Side-chain changes in a minibinder against an ABM domain protein

The target is an ABM domain-containing protein from Actinomycetes: MARCFQSVGLTPAEHRDDFVRAARKTGRESVANEPGSYRFEVIADETDPDLFYLNEVYADLDAFNTHADGPYFSAFFAEASAYAEGPKWLMRGTLVGDGVA

The starting binder has 93 residues: MTAFERYVRELRRIFSRYPRKEAAKRAARYLAEFYPGVPVEEIERRVRFLVYYKTREYYGEDEDEDDFDGQLISPERFARMIKKLEAALEAAQ

A model of the two together, with the target as the first chain:
Amino acid sequence: MARCFQSVGLTPAEHRDDFVRAARKTGRESVANEPGSYRFEVIADETDPDLFYLNEVYADLDAFNTHADGPYFSAFFAEASAYAEGPKWLMRGTLVGDGVA
Amino acid sequence: MTAFERYVRELRRIFSRYPRKEAAKRAARYLAEFYPGVPVEEIERRVRFLVYYKTREYYGEDEDEDDFDGQLISPERFARMIKKLEAALEAAQ
Repeated sequence: MARCFQSVGLTPAEHRDDFVRAARKTGRESVANEPGSYRFEVIADETDPDLFYLNEVYADLDAFNTHADGPYFSAFFAEASAYAEGPKWLMRGTLVGDGVA
Repeated sequence: MTAFERYVRELRRIFSRYPRKEAAKRAARYLAEFYPGVPVEEIERRVRFLVYYKTREYYGEDEDEDDFDGQLISPERFARMIKKLEAALEAAQ
């Protein structure tokens, strides 16, 4: 069953565009190249410009671990961890209905 | 035992012995001896980033929780986590 993860992180204002670019690139490459990576979305908080959320969906926990060990997350980590705090998990769960619209 | 194996073992020991926030500070001070070109504050930030992602802790629920779930992370996965950190610190130096 598909696993859904939401996390939050803090990014200094001067690195906002850098974070968005790096996180979106990671999301695109992961979804395109990792069969078990279904979604990786970057969400800006409505009121706090330093807060960003990641919404991630994987086929299972093994797929999440493949992503976390893979080259796309590694590139994101190497860049973003220089300035961003987090991410920390907000929610972990199983996607009810497994992609049935 | 290789130098890398000693390195990983010391870091795992720190994370097993101290609450997560304190462990990250101690890990950063230990790592600073090997990466003098990287400010210790940056090392600590990178450690926290990787640990938070890998531990799957809920934000706010465990913000002040100081336990590292090292026993839920296999030695092999921990070593891979540290290898990513090492690569990032090498590039930042």

The site combines a helical face of the target, bearing Phe64, Phe73, Phe76 and Phe77, with a strand around Trp89 and the acidic residues Asp69 and Glu85. The binder covers it with helix 3, helix 4 and the loop between them. All structures and binding outcomes here are computed, not measured. Each mutant is made from, and compared with, the best binder so far, called the incumbent.

Binder helix 3 sets Phe49 against target Phe76, Phe77 and Pro87, and Leu50 against target Phe73 and Phe77. Would tyrosine in place of Phe49 and glycine in place of Leu50 make predicted binding worse or better? Far worse. The mutant cannot be placed reliably. Glycine probably empties a hydrophobic contact and loosens the helix, while tyrosine adds a hydroxyl that is costly to bury.

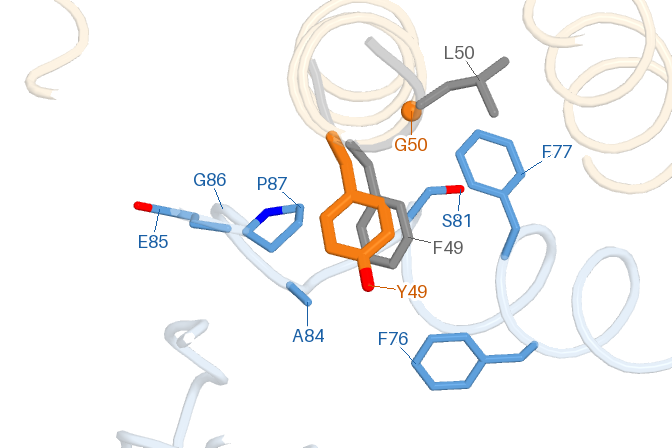
Tyrosine and glycine in place of Phe49 and Leu50 near target Phe76 and Phe77, with old side chains gray, new ones orange and target residues blue. In every panel, a dashed line is a polar contact in that particular model; the discussion ignores those that don't recur across predictions.

On the same helix, Arg45 hydrogen-bonds to the backbone of target Ala82, and Tyr52 rests on target Lys88. Would the binder be expected to bind better or worse with lysine in place of Arg45 and glutamate in place of Tyr52? Worse, apparently. Its new contacts are uncertain, but losing arginine's hydrogen-bonding reach or the aromatic ring could be responsible.

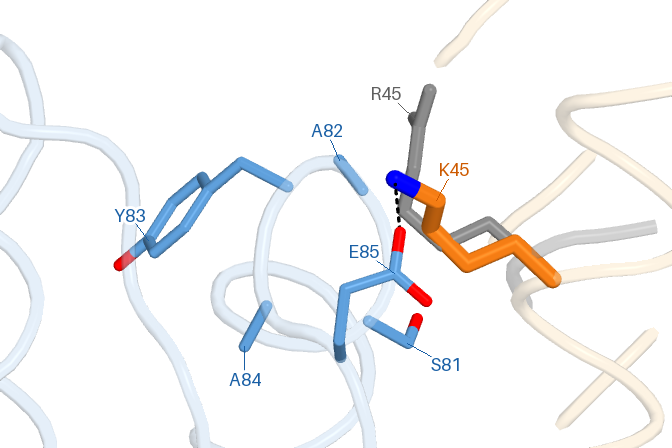
Lysine in place of Arg45, near target Ala82 and Glu85.

In the binder's loop, Tyr58 and Tyr59 lie along the target strand from Lys88 to Arg92. Is a mutant with glutamine in place of Tyr58 and asparagine in place of Tyr59 worth synthesizing for tighter binding? No, it is predicted to bind far worse. No dependable arrangement emerges; small amides presumably cover the strand less well than rings do.

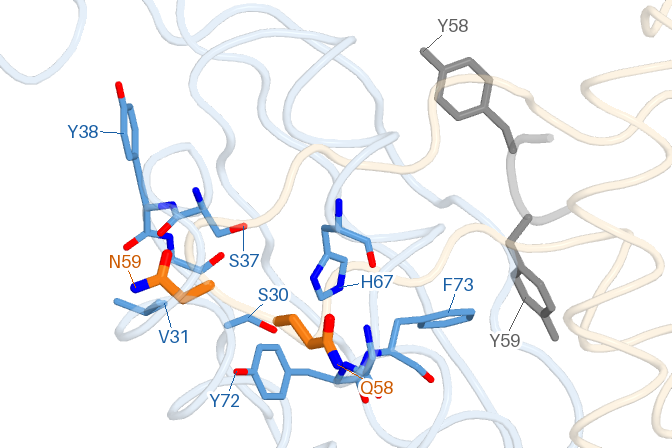
Glutamine and asparagine in place of Tyr58 and Tyr59, overlaid on the incumbent's pose, with target Tyr38, His67 and Phe73.

In helix 3, Glu42 grazes target Ala82 and Arg48 forms a salt bridge with target Glu85. Hypothetically, would lysine in place of both weaken or strengthen binding? Weaken it, by prediction, and the binding geometry is unresolved. Position 48 stays positive, so arginine's shape may matter, or the charge reversal at 42 may be at fault.

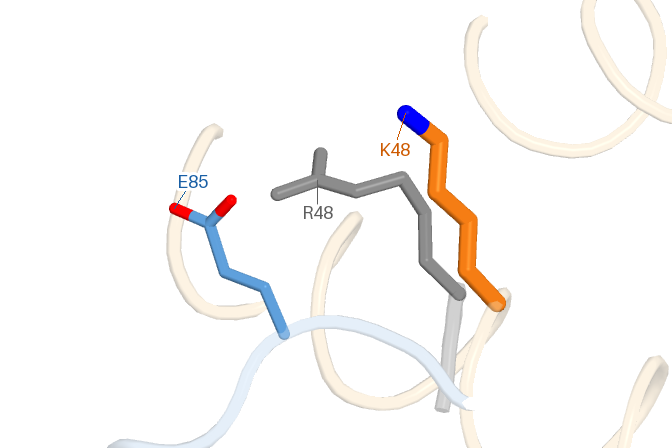
Lysine in place of Arg48, near target Glu85.

The binder's Arg56, just past helix 3, touches target Phe64 and Trp89 and hydrogen-bonds to target Asn65 and Arg92. Would modelled binding be better or worse with proline in its place? Far better, and this mutant becomes the incumbent. Pro56 gives up those hydrogen bonds and nestles against target Phe5, Phe64 and Trp89, while binder Gly60 gains a backbone hydrogen bond to that tryptophan. The compact ring probably suits the aromatic cluster and steadies the loop.

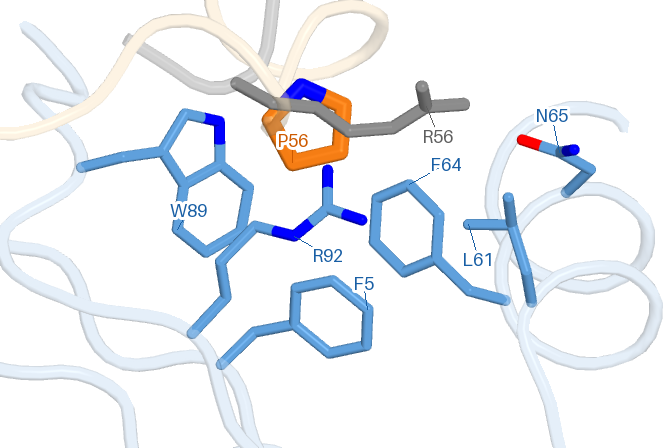
Proline in place of Arg56, near target Phe5, Phe64 and Trp89.

The binder's own Asp69, in the loop, has no lasting target contact. Is isoleucine in its place worth making for tighter binding? Probably not; predicted binding looks unchanged, and the incumbent stays. Isoleucine also makes no steady contact, which may explain why.

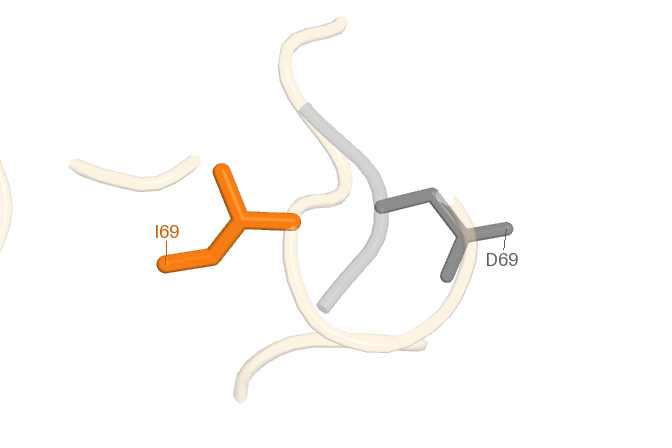
Isoleucine in place of binder Asp69, with no target residue nearby.

Binder Phe49 sits among the target's phenylalanines, Tyr59 covers its strand, and Gly60 bonds to target Trp89. Would tryptophan in place of Phe49, isoleucine in place of Tyr59 and leucine in place of Gly60 make computed binding worse or better? Far worse. Trp49 keeps most contacts and adds hydrogen bonds, but Ile59 only brushes target Arg92, and Leu60 trades its backbone bond for contact with target Leu90 and Met91. A poorer hold on the strand is plausible, though no change is isolated.

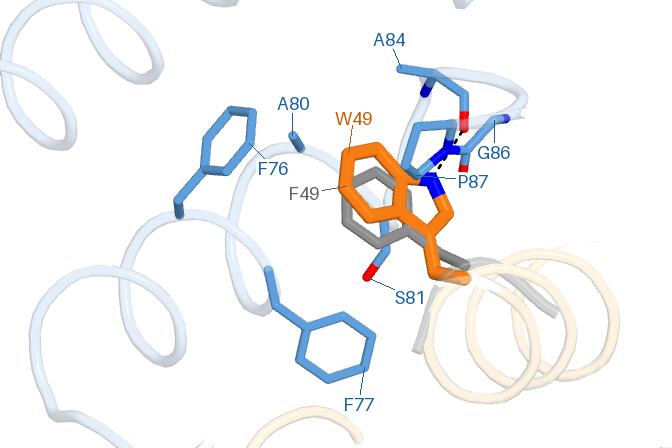
Tryptophan in place of Phe49, near target Phe76, Phe77 and Pro87.

In binder helix 4, Lys83 has no steady partner, while Lys84 hydrogen-bonds to target Asp69 and Ser74. Would the binder fare better or worse with glycine in place of Lys83 and isoleucine in place of Lys84? Better, the prediction says, and both are carried forward. Ile84 leans on target Ser74 and Phe77, plausibly extending the hydrophobic interface, although glycine's share is unknown.

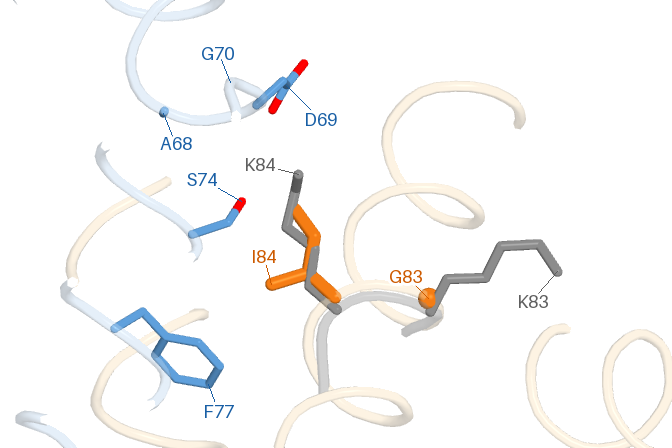
Glycine and isoleucine in place of Lys83 and Lys84, with target Asp69, Ser74 and Phe77.

Binder Glu42 still skims target Ala82, and Tyr52 now meets target Pro87 and bonds through its backbone to target Trp89. Does lysine in place of Glu42, with phenylalanine in place of Tyr52, merit synthesis? No, it is expected to bind worse. Phe52 keeps those contacts and Lys42 makes none that last, so the contacts explain little. Both mutants containing Lys42 fall behind, which casts suspicion on it without proof.

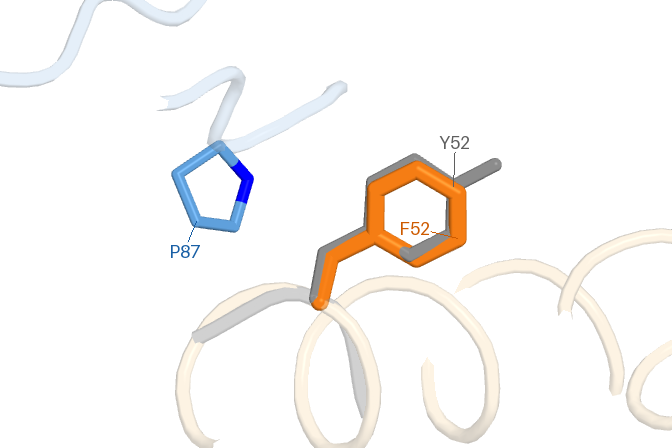
Phenylalanine in place of Tyr52, beside target Pro87.

Binder Arg48 and Lys54 form salt bridges with target Glu85 and Asp69, and binder Thr55 grazes target Trp89. Would tyrosine in place of Arg48, asparagine in place of Lys54 and methionine in place of Thr55 hurt or help? They hurt predicted binding. All three make only glancing contact, and losing both salt bridges is the likely cost.

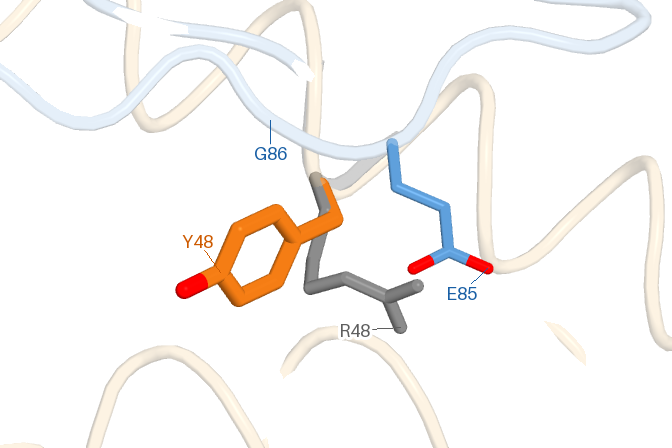
Tyrosine in place of Arg48, near target Glu85 and Gly86.

Ala24, in binder helix 2, lies away from the target. Would computed binding be better or worse with valine in its place? Neither, it should be similar, and the change is dropped. Valine is apparently just as remote from the interface.

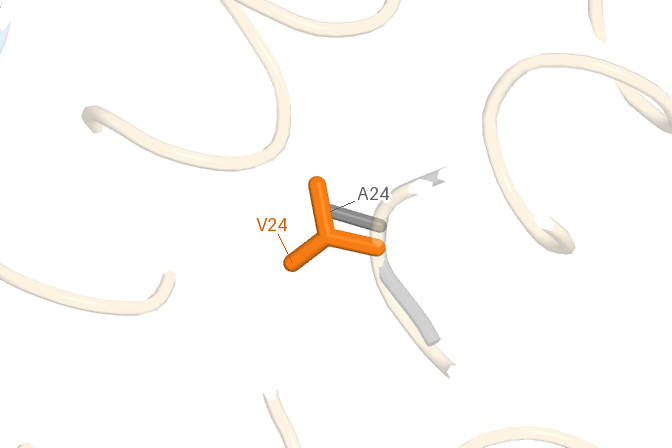
Valine in place of Ala24, with no target residue nearby.

Binder Tyr53 lies among the target's aromatic rings and hydrogen-bonds to target Glu56 and His67. Binder Pro56 adjoins target Phe5, Phe64 and Trp89, the last now only brushed by Gly60. Is a mutant with glutamate in place of Tyr53, tyrosine in place of Pro56 and asparagine in place of Gly60 worth making? No, its predicted binding is worse. Glu53 bonds to target Ser7 but brings a like charge near target Glu56, Tyr56 scarcely reaches target Trp89, and Asn60 has no steady partner. Repulsion and lost packing probably both contribute.

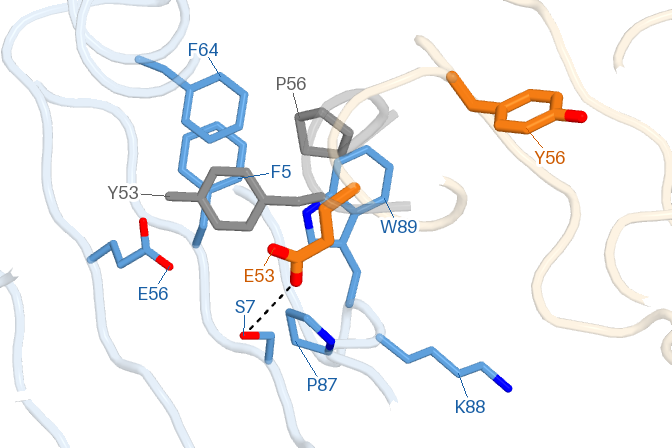
Glutamate and tyrosine in place of Tyr53 and Pro56, near target Glu56, Phe64 and Trp89.

The binder's loop residue Asp67 makes no regular target contact. Would isoleucine in its place make modelled binding worse or better? Neither, so the incumbent stands. Isoleucine likewise finds no partner on the target, which fits the result.

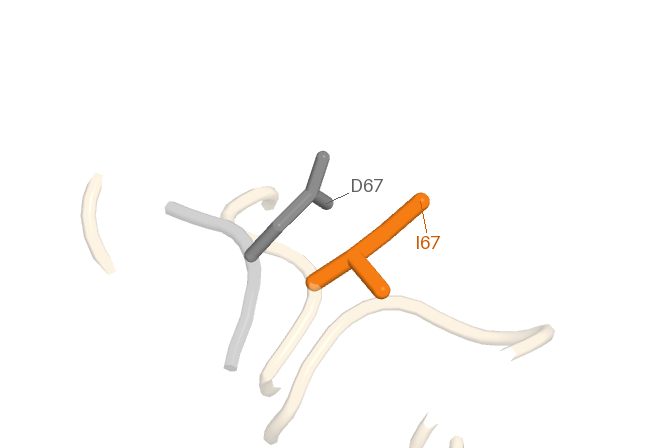
Isoleucine in place of Asp67, with no target residue nearby.

Binder Ala24 and Asp69 both sit outside the interface. Would binding be better or worse with valine in place of Ala24 and isoleucine in place of Asp69 together? Neither; the prediction is similar, and the pair is not kept. The new side chains stay off the target, as they do singly.

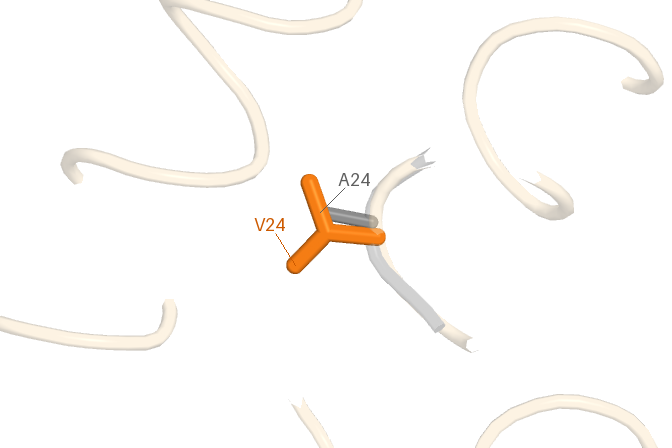
Valine in place of Ala24, with no target residue close enough to draw.

Tyr7, in binder helix 1, lacks steady target contact, as do binder Asp67 and Asp69. Is arginine in place of Tyr7, with isoleucine in place of both aspartates, worth synthesizing? Yes, likely: predicted binding is better, and this becomes the incumbent. None of the three engages the target, so contacts do not explain the gain. Each isoleucine is neutral alone, leaving Arg7 or the combination, perhaps through a more positive overall charge.

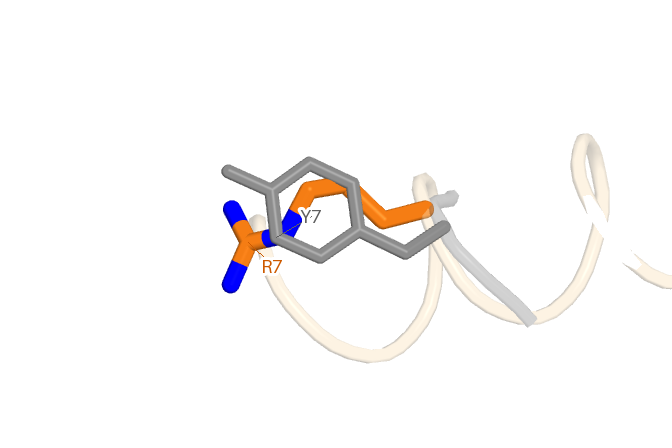
Arginine in place of Tyr7, with no target residue nearby.

Binder Arg46, in helix 3, hydrogen-bonds to target Ala78 and Ser81; loop residue Glu57 skims target Arg92; and Ile84 touches target Asp69, Ser74 and Phe77. Would lysine in place of Arg46, alanine in place of Glu57 and tyrosine in place of Ile84 make expected binding worse or better? Worse. Lys46 loses the bond to target Ala78, Ala57 stays peripheral, and Tyr84 retains only target Ser74. Either loss could account for the decline.

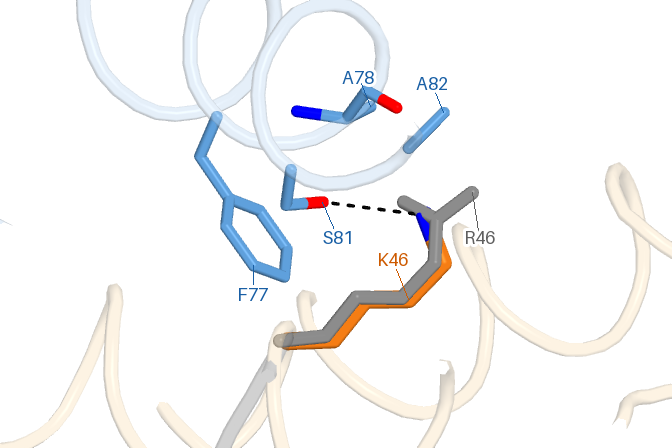
Lysine in place of Arg46, near target Phe77, Ala78 and Ser81.

The best design carries Arg7, Pro56, Ile67, Ile69, Gly83 and Ile84. It has a confidently modelled interface and is predicted to bind far better than the start: MTAFERRVRELRRIFSRYPRKEAAKRAARYLAEFYPGVPVEEIERRVRFLVYYKTPEYYGEDEDEDIFIGQLISPERFARMIGILEAALEAAQ

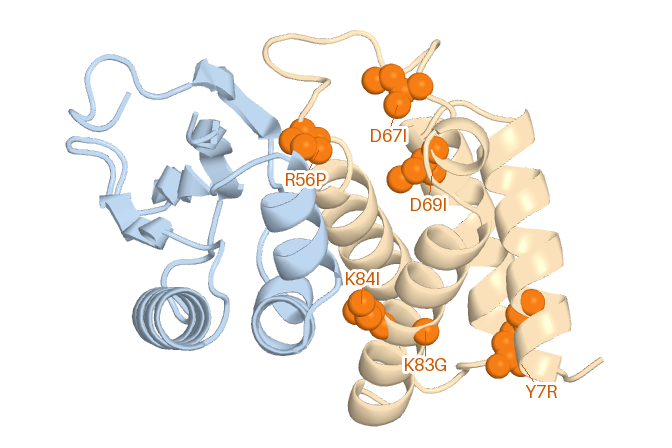
The final complex, with the target pale blue, the binder pale orange and side chains that differ from the start as orange spheres.

Against this target, the predictions favor a hydrophobic center: binder Phe49, Leu50 and Tyr53 on the aromatic face, compact Pro56 beside target Trp89, and probably an aliphatic side chain at 84 against target Phe77. Around it they favor binder Tyr59 and Gly60 along the strand, arginines at 45, 46 and 48 for hydrogen bonds and pairing with target Glu85, and Lys54 facing target Asp69. Only proline's benefit is isolated; the rest is inferred from grouped changes and contacts. The predictions argue against stripping hydrophobic side chains from the center or the strand, removing the flanking salt bridges, or placing an acid near target Glu56.